Side-chain preferences of a minibinder against ribosomal protein uS15

The target was the bacterial small ribosomal subunit protein uS15: MIKEQKKITEEFKHHPTDSGSTEVQIIALTDRIAQLNEHAKTNKKDYSSKFGLLKMVSKRRKLIKYLKNNNQAAYSSLLPKIGLKK

The starting minibinder had the sequence: DDDDDDAEEIEEIIARLERIAKKFGIKKKFIKEIKAAAVNLLEKLFDADDDDDDIEEAARALIRSAASFFRRNGGDRDSLDDFINLLLEALIN

This is the structural model for those sequences.
């Protein structure tokens, strides 16, 4: 997943300098969520990390919903590639 | 785009949380309280306009609800931490 993230990001860029598109933000958040989730599993008493994880999941959910409403083709293509349908 | 999909997702998560609570032996009265706190947190997580402080406050309320049960029923801290982590993982996944 993580080593594929750069490849997936390039696939969904609208232009070469695109660093802020909805798809790019979703992919970046997915990587950060995976990293923080591994930390949280190892550190059961670190509730601050768990709160941060919840906040990032909420932000990614908002972006996914925006993408679904505004570009359903990209939505359908992106979600399986970041593992959300499985 | 359907808000009904959000409601179905919330109901699935709540059902999962209830099963977790029953496996930990949490009584029906306290399951109701934990579910109410979890619904409030899920509504914050799914609401596009909520800020990060509201999410953290709701998560702390859920933790307090779970902690209240464990203190009254003699549960140890590791069991509480395990329960809380399972609840939070169900919210994330």
């Amino acid at each position: 997943m993580i080593k594929e993230q750069k490849k997936i990001t390039e696939e969904f860029k609208h232009h070469p300098t695109d660093s802020g598109s909805t798809e790019v933000q979703i992919i970046a958040l997915t990587d950060r969520i995976a990293q923080l989730n591994e930390h949280a599993k190892t550190n059961k008493k670190d509730y601050s990390s768990k709160f941060g994880l919840l906040k990032m999941v909420s932000k990614r959910r908002k972006l996914i919903k925006y993408l679904k409403n505004n570009n359903q083709a990209a939505y359908s293509s992106l979600l399986p590639k970041i593992g959300l349908k499985k | 785009d359907d808000d009904d999909d959000d409601a179905e997702e919330i109901e699935e998560i709540i059902a999962r949380l209830e099963r977790i609570a029953k496996k930990f032996g949490i009584k029906k009265k306290f399951i109701k309280e934990i579910k109410a706190a979890a619904v409030n947190l899920l509504e914050k997580l799914f609401d596009a306009d909520d800020d990060d402080d509201d999410i953290e406050e709701a998560a702390r309320a859920l933790i307090r609800s779970a902690a209240s049960f464990f203190r009254r029923n003699g549960g140890d801290r590791d069991s509480l931490d395990d329960f809380i982590n399972l609840l939070l993982e169900a919210l994330i996944n």

All structures were computer models, and the effects on binding were predicted from them rather than measured.

The first candidate, Asp1→Ser with Asp81→Met, was predicted to leave affinity about unchanged. Neither residue at the binder's N-terminus held a steady contact. In helix 4, Asp81 had formed a salt bridge with target Lys45 and a hydrogen bond with Tyr47, whereas methionine lay against both and Lys44. Packing may have compensated for the lost polar contacts.

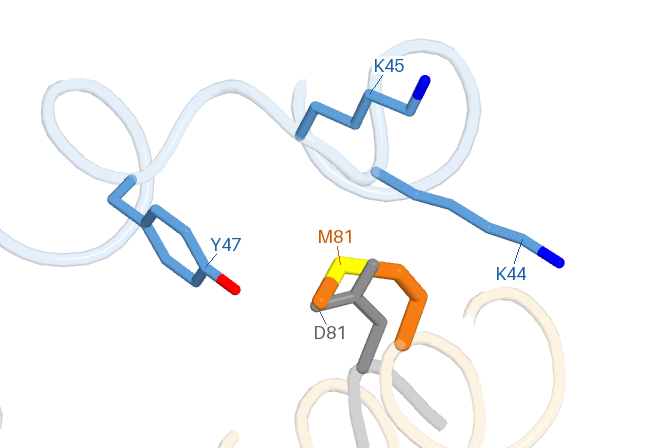
Asp81→Met beside target Lys44, Lys45 and Tyr47, with the old side chain gray, the new one orange and target residues blue. Throughout, dashed lines are the polar contacts of just the one model drawn; the discussion ignores those that don't recur across predictions.

With Ile55→Trp and Ile63→Val in helix 3, the binder matched the starting baseline in predicted binding. Tryptophan turned a marginal contact into packing against target Phe51 and Lys55, although neighboring binder residues lost contacts there. Valine, smaller but still hydrophobic, preserved the contacts of Ile63 with target Tyr47 and Phe51.

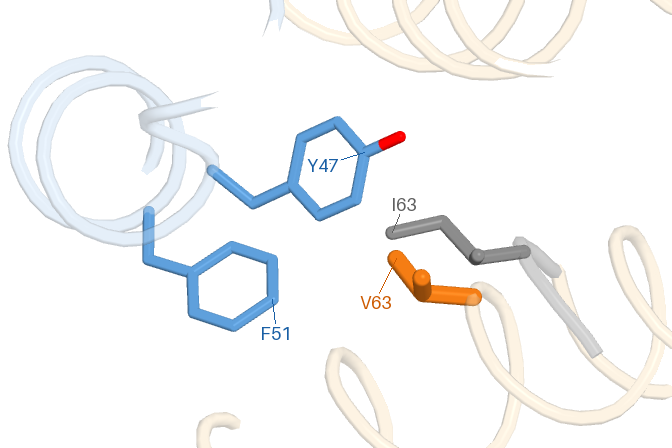
Ile63→Val with target Tyr47 and Phe51.

For Leu45→Ile with Glu89→Gln, the computed verdict was favorable, and this candidate became the baseline. In helix 2, position 45 kept its backbone hydrogen bond to target Ser58 while its packing shifted from Leu54 to Ser58. In helix 4, Glu89 had only grazed target Lys41, whereas the neutral glutamine rested on it and hydrogen-bonded to Asn37. Binder Asp2 also gained a salt bridge with target Lys68. Either mutation could have supplied the benefit.

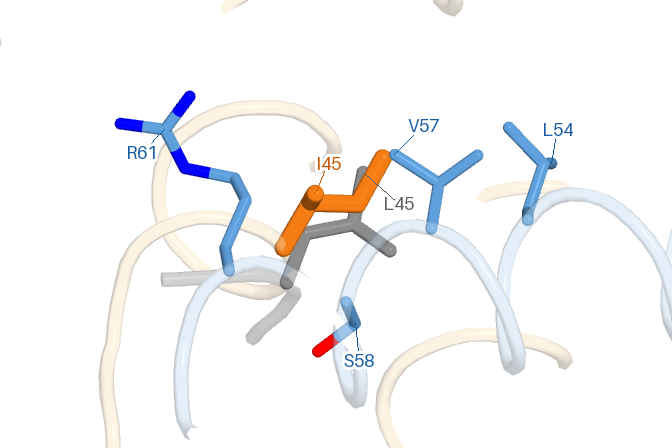
Leu45→Ile among target Leu54, Val57, Ser58 and Arg61.

Ala48→Val with Arg77→Glu weakened predicted affinity. The backbone of loop residue Ala48 had hydrogen-bonded to target Lys62, which valine scarcely reached. Glu77 in helix 4 removed a positive charge near target Lys45 but made no steady contact, and binder Asp78 lost its salt bridge to that lysine.

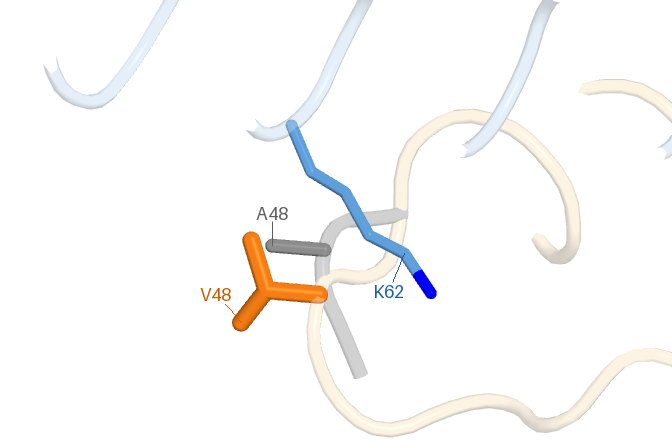
Ala48→Val near target Lys62.

With Ile63→Glu alone, the binder was predicted to underperform the baseline. Isoleucine had packed against target Tyr47 and Phe51, and glutamate made only glancing contact with them. This aromatic patch probably required a hydrophobic partner, offering a carboxylate little in return for shedding its water.

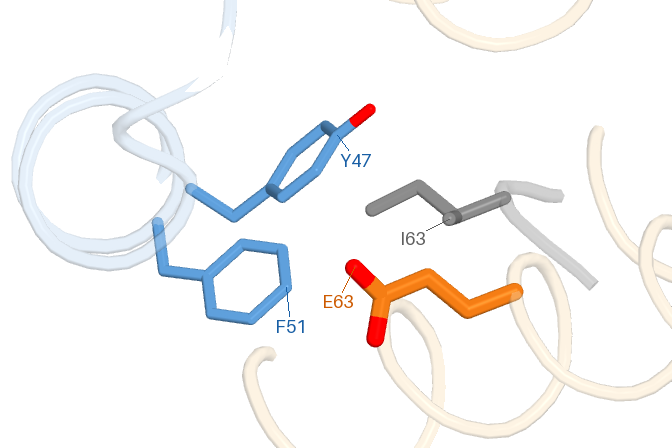
Ile63→Glu with target Tyr47 and Phe51.

The computed verdict on Asp47→Glu with Arg60→Lys was neutral. Loop position 47 gave up only a marginal contact with target Lys62. In helix 3, lysine lay against target Phe51 as arginine had, consistent with both being long, positively charged side chains.

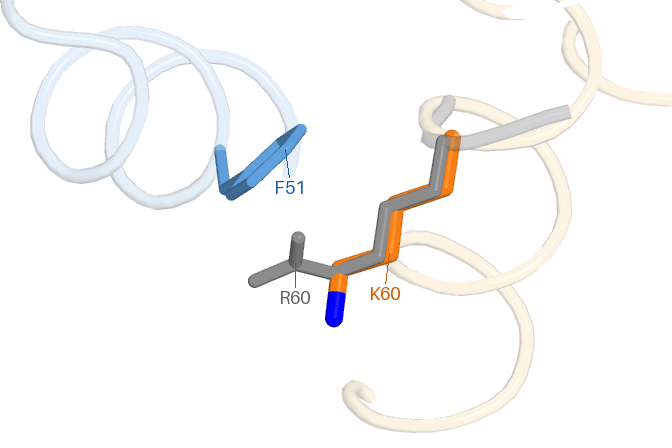
Arg60→Lys against target Phe51.

Together, Phe46→Asn, Asp49→Ser and Glu56→Val lowered predicted affinity. At the end of helix 2, position 46 exchanged packing on target Arg61 for a hydrogen bond, and the previously unengaged loop position 49 gained a backbone hydrogen bond to target Lys62. In helix 3, Val56 still touched target Phe51 but could not replace the salt bridge to Lys55. Salt bridges to target Arg61 and Lys45 also disappeared, and the new hydrogen bonds apparently did not compensate.

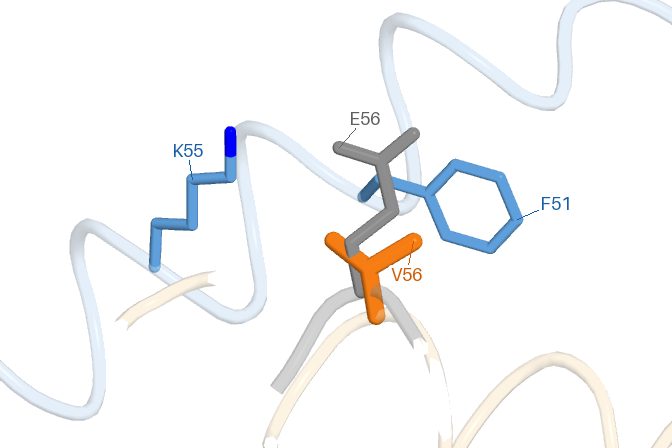
Glu56→Val with target Phe51 and Lys55.

With Asp2→Gln, Phe46→Leu and Arg60→Gln, the binder fell far below the baseline in predicted binding. Neutralizing position 2 in helix 1 removed its salt bridge with target Lys68. Leu46 and Gln60 still packed against target Arg61 and Phe51, respectively, so the contacts only partly explained so large a loss.

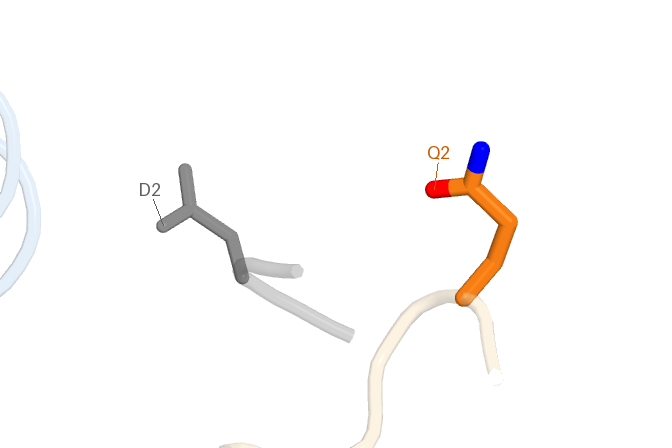
Asp2→Gln, with the old binder superimposed on the new pose and no target residue near enough to draw.

For Ser79→Ala, Asn85→Gln and Leu88→Phe, all in helix 4, the computed verdict was favorable, and they were carried into a new baseline. Position 79 made no steady contact in either form. The longer Gln85 retained contacts with target Lys44 and Lys50 and added a hydrogen bond to the backbone of Ala40. Phe88 kept target Lys50 and Leu54 while trading Leu53 for the aromatic Phe51. Greater reach at these positions plausibly improved the fit, despite the loss of salt bridges to target Lys45.

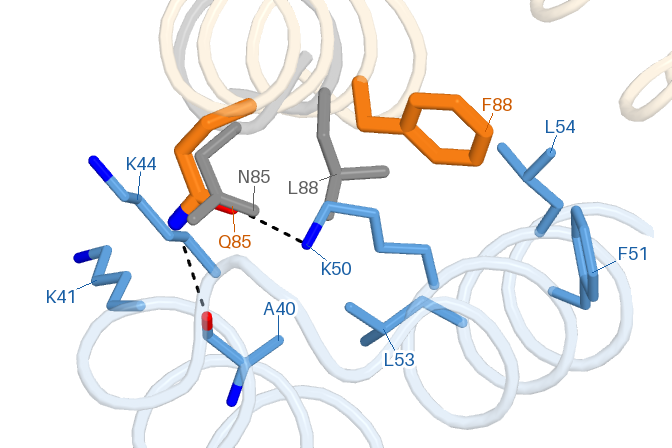
Asn85→Gln and Leu88→Phe among target Ala40, Lys44, Lys50, Phe51, Leu53 and Leu54.

The combination of Glu9→Thr, Arg60→Tyr and Gln85→Leu sharply weakened predicted affinity. Threonine in helix 1 lost the salt bridge to target Arg61, and those of binder Asp2 and Asp6 went too. Tyr60 stayed against target Phe51. Leu85 packed on target Lys41 and Lys50 but lacked the amide for hydrogen bonding to Ala40 and Lys50. The polar losses probably outweighed the restored salt bridges to target Lys45.

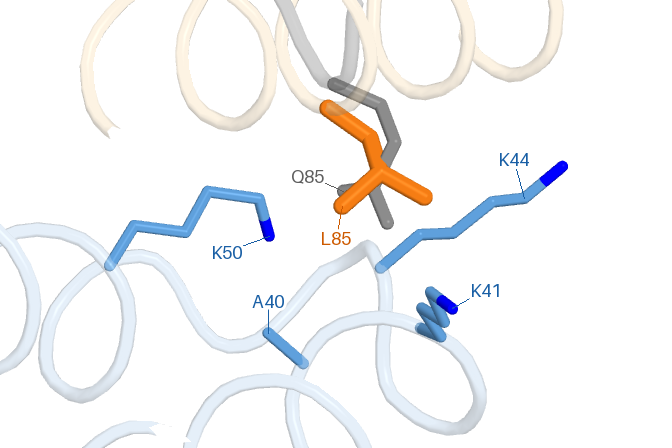
Gln85→Leu with target Ala40, Lys41, Lys44 and Lys50.

With Asp81→Leu, the binder was predicted to match the baseline. Aspartate had touched target Lys44 and hydrogen-bonded to Tyr47, while leucine leaned on Lys45 instead. As with methionine, the position seemed able to exchange polar contact for nonpolar contact at little cost.

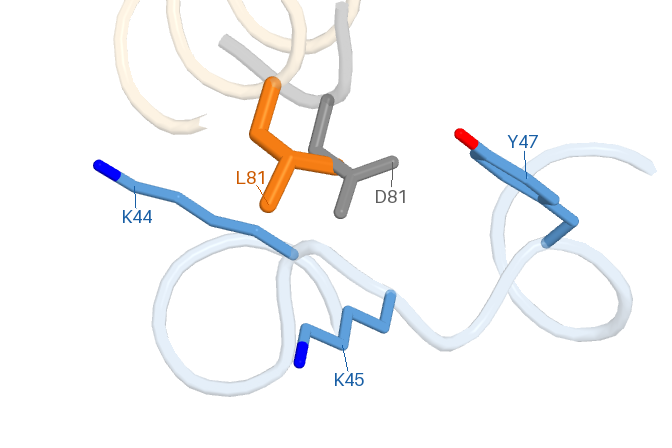
Asp81→Leu near target Lys44, Lys45 and Tyr47.

The computed verdict on Asp78→Glu with Leu80→Tyr, both in helix 4, was neutral. Glu78 lost the salt bridge that aspartate had made with target Lys44, and Tyr80, like leucine, only brushed target Tyr47. That salt bridge therefore appeared dispensable.

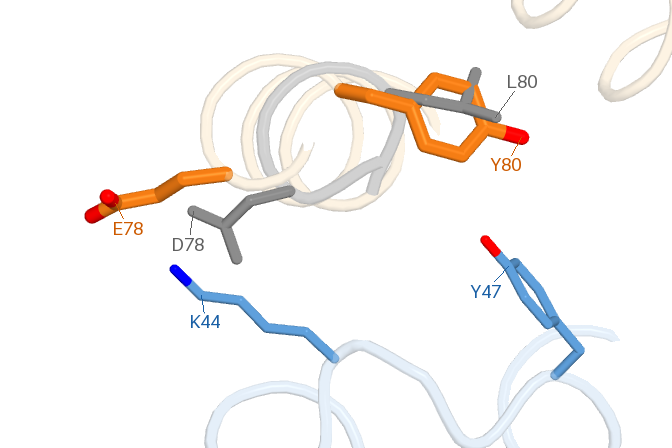
Asp78→Glu and Leu80→Tyr near target Lys44 and Tyr47.

Glu9→Asp, Gln85→Asp and Phe88→Leu together greatly reduced predicted affinity. Asp9 kept the salt bridge to target Arg61. The short Asp85, however, lost the contacts with target Ala40, Lys44 and Lys50, and Leu88 no longer reached target Phe51. The helix 4 changes were the likelier cause, suggesting that negative charge could not replace fit even among lysines.

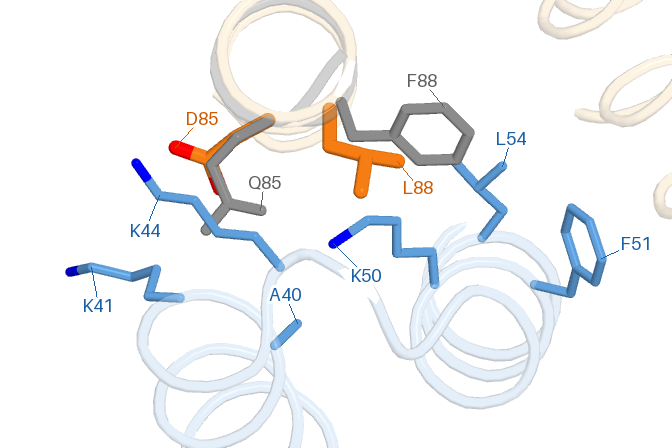
Phe88→Leu and Gln85→Asp with target Ala40, Lys44, Lys50, Phe51 and Leu54.

With Phe46→Leu and Asp81→Glu, the binder underperformed the baseline in the prediction. Leu46 remained against target Arg61, while Glu81 gave up target Lys44 and Tyr47 to pack on Lys45. Since Leu81 had made the same shift harmlessly, suspicion fell on the loss of the Phe46 ring, which can stack against arginine, though that mutation was not isolated.

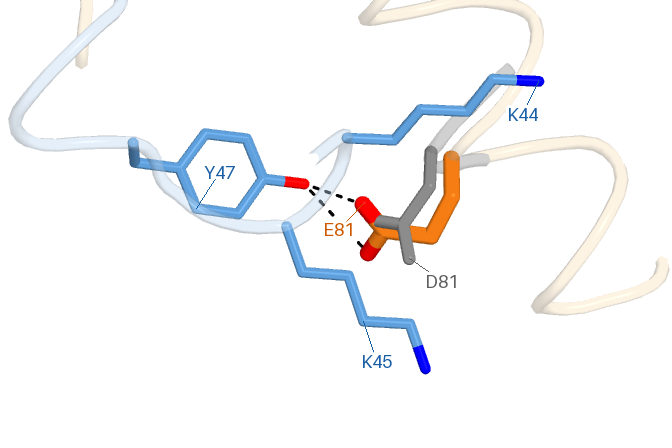
Asp81→Glu near target Lys44, Lys45 and Tyr47.

For Glu9→Trp, Ile63→Ala and Phe88→Leu, the computed verdict was strongly unfavorable. Tryptophan replaced the salt bridge to target Arg61 with packing. Ala63 was too short to engage target Tyr47 or Phe51, and Leu88 exchanged Phe51 for Leu53. The aromatic patch thus lost cover from both helix 3 and helix 4, which probably contributed.

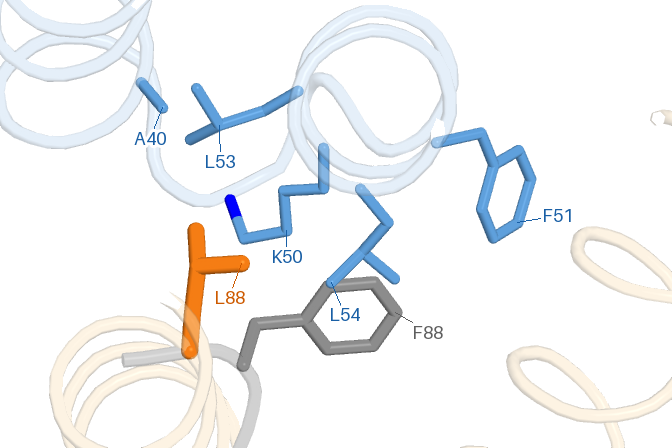
Phe88→Leu among target Lys50, Phe51, Leu53 and Leu54.

Asp2→Asn with Ala59→Glu weakened predicted affinity. The salt bridge from position 2 to target Lys68 became a hydrogen bond. In helix 3, Ala59 had sat against target Phe51; glutamate reached Leu54 as well, but brought bulk and charge to a hydrophobic surface, and binder Phe88 lost its contact with Phe51.

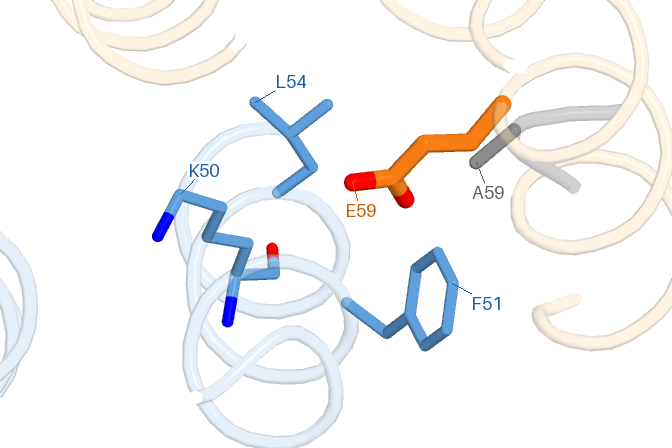
Ala59→Glu with target Lys50, Phe51 and Leu54.

With Asp50→Pro alone, the binder was predicted to outperform the baseline and replaced it. The aspartate, in the loop between helices 2 and 3, had made no steady contact. Proline packed against target Ser58 and Lys62, and binder Asp49 gained a salt bridge with Lys62. The ring may have helped both by adding contact surface and by restraining the loop.

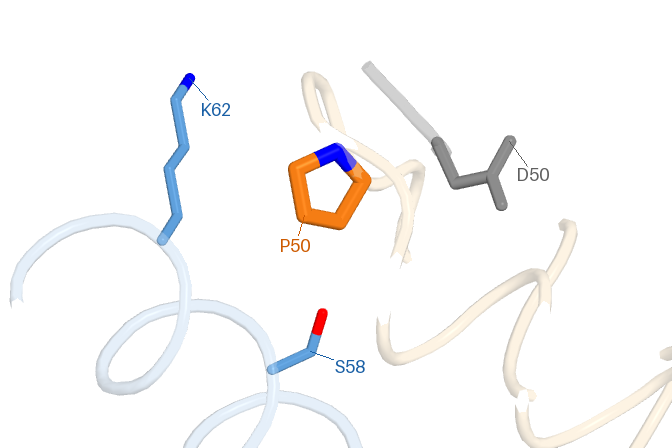
Asp50→Pro against target Ser58 and Lys62.

The computed verdict on Leu41→Trp, Ile55→Asn and Arg60→Ile was strongly unfavorable. Leu41 in helix 2 and Ile55 had both packed on target Leu54, and Arg60 on target Phe51. The mutant could not be placed reliably on the target, so its contacts were unknown. Crowding at position 41 and polarity at 55 were only possible explanations.

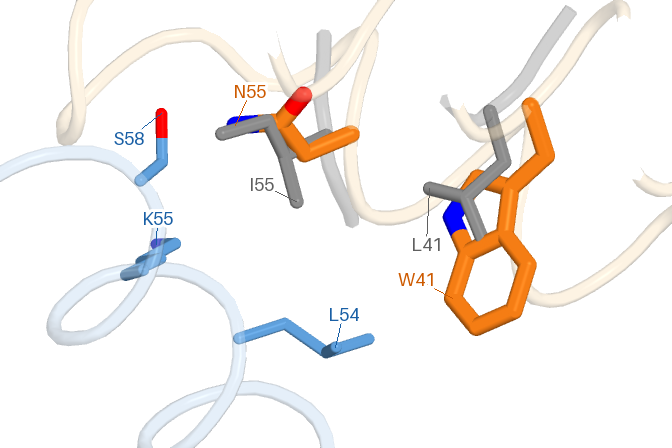
Ile55→Asn and Leu41→Trp with target Leu54, Lys55 and Ser58.

Asp2→Asn with Ala59→Val greatly weakened predicted affinity. Asn2 lost the salt bridge and only skimmed target Lys65 and Lys68. Val59 still touched target Phe51, but binder Leu41 and Ile55 lost their packing on target Leu54. Like glutamate, valine may have been too large here, although both were tested only alongside Asp2→Asn.

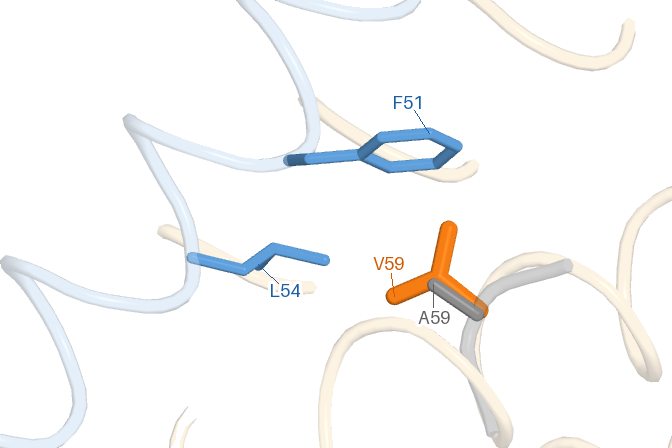
Ala59→Val with target Phe51 and Leu54.

The best design retained Leu45→Ile, Asp50→Pro, Ser79→Ala, Asn85→Gln, Leu88→Phe and Glu89→Gln. It was predicted to bind far better than the starting design, with a confidently modelled interface. Its sequence was: DDDDDDAEEIEEIIARLERIAKKFGIKKKFIKEIKAAAVNLLEKIFDADPDDDDIEEAARALIRSAASFFRRNGGDRDALDDFIQLLFQALIN

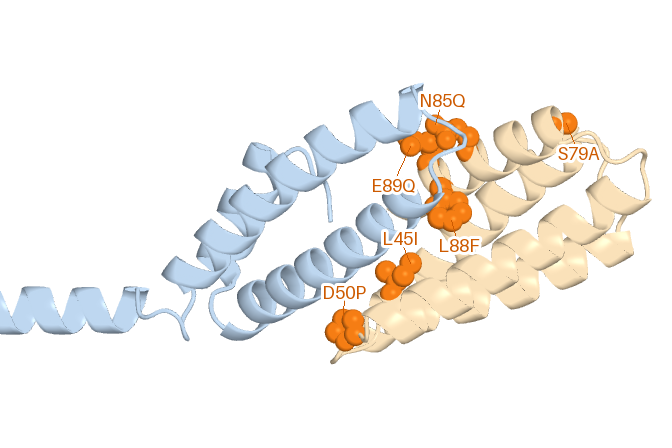
The final complex, with the target pale blue, the binder pale orange and side chains differing from the start as orange spheres.

Overall, the predictions favored close nonpolar cover of target Tyr47, Phe51 and Leu54. The binder supplied it through a branched hydrophobic residue at 63, phenylalanine at 88, a small alanine at 59, and Leu41 and Ile55, with arginine or lysine at 60 also lying on Phe51. Around this center, the favored designs carried Ile45 and Pro50 against target Ser58, Phe46 against Arg61, and glutamines at 85 and 89 hydrogen-bonding to the region from target Asn37 to Lys50. They also kept acids at binder positions 2, 6, 9 and 56, facing target Lys68, Lys65, Arg61 and Lys55, whereas binder positions 78 and 81 were more permissive.

The predictions most directly disfavored an acid at binder position 63. Less certainly, since these mutations came in combinations, they disfavored enlarging Ala59, replacing the aromatic rings at 46 and 88, losing the amide at 85, and neutralizing Asp2 or Glu9. Although the target surface was rich in lysine, the models favored acids where they could form salt bridges, and well-fitted nonpolar side chains over its hydrophobic center.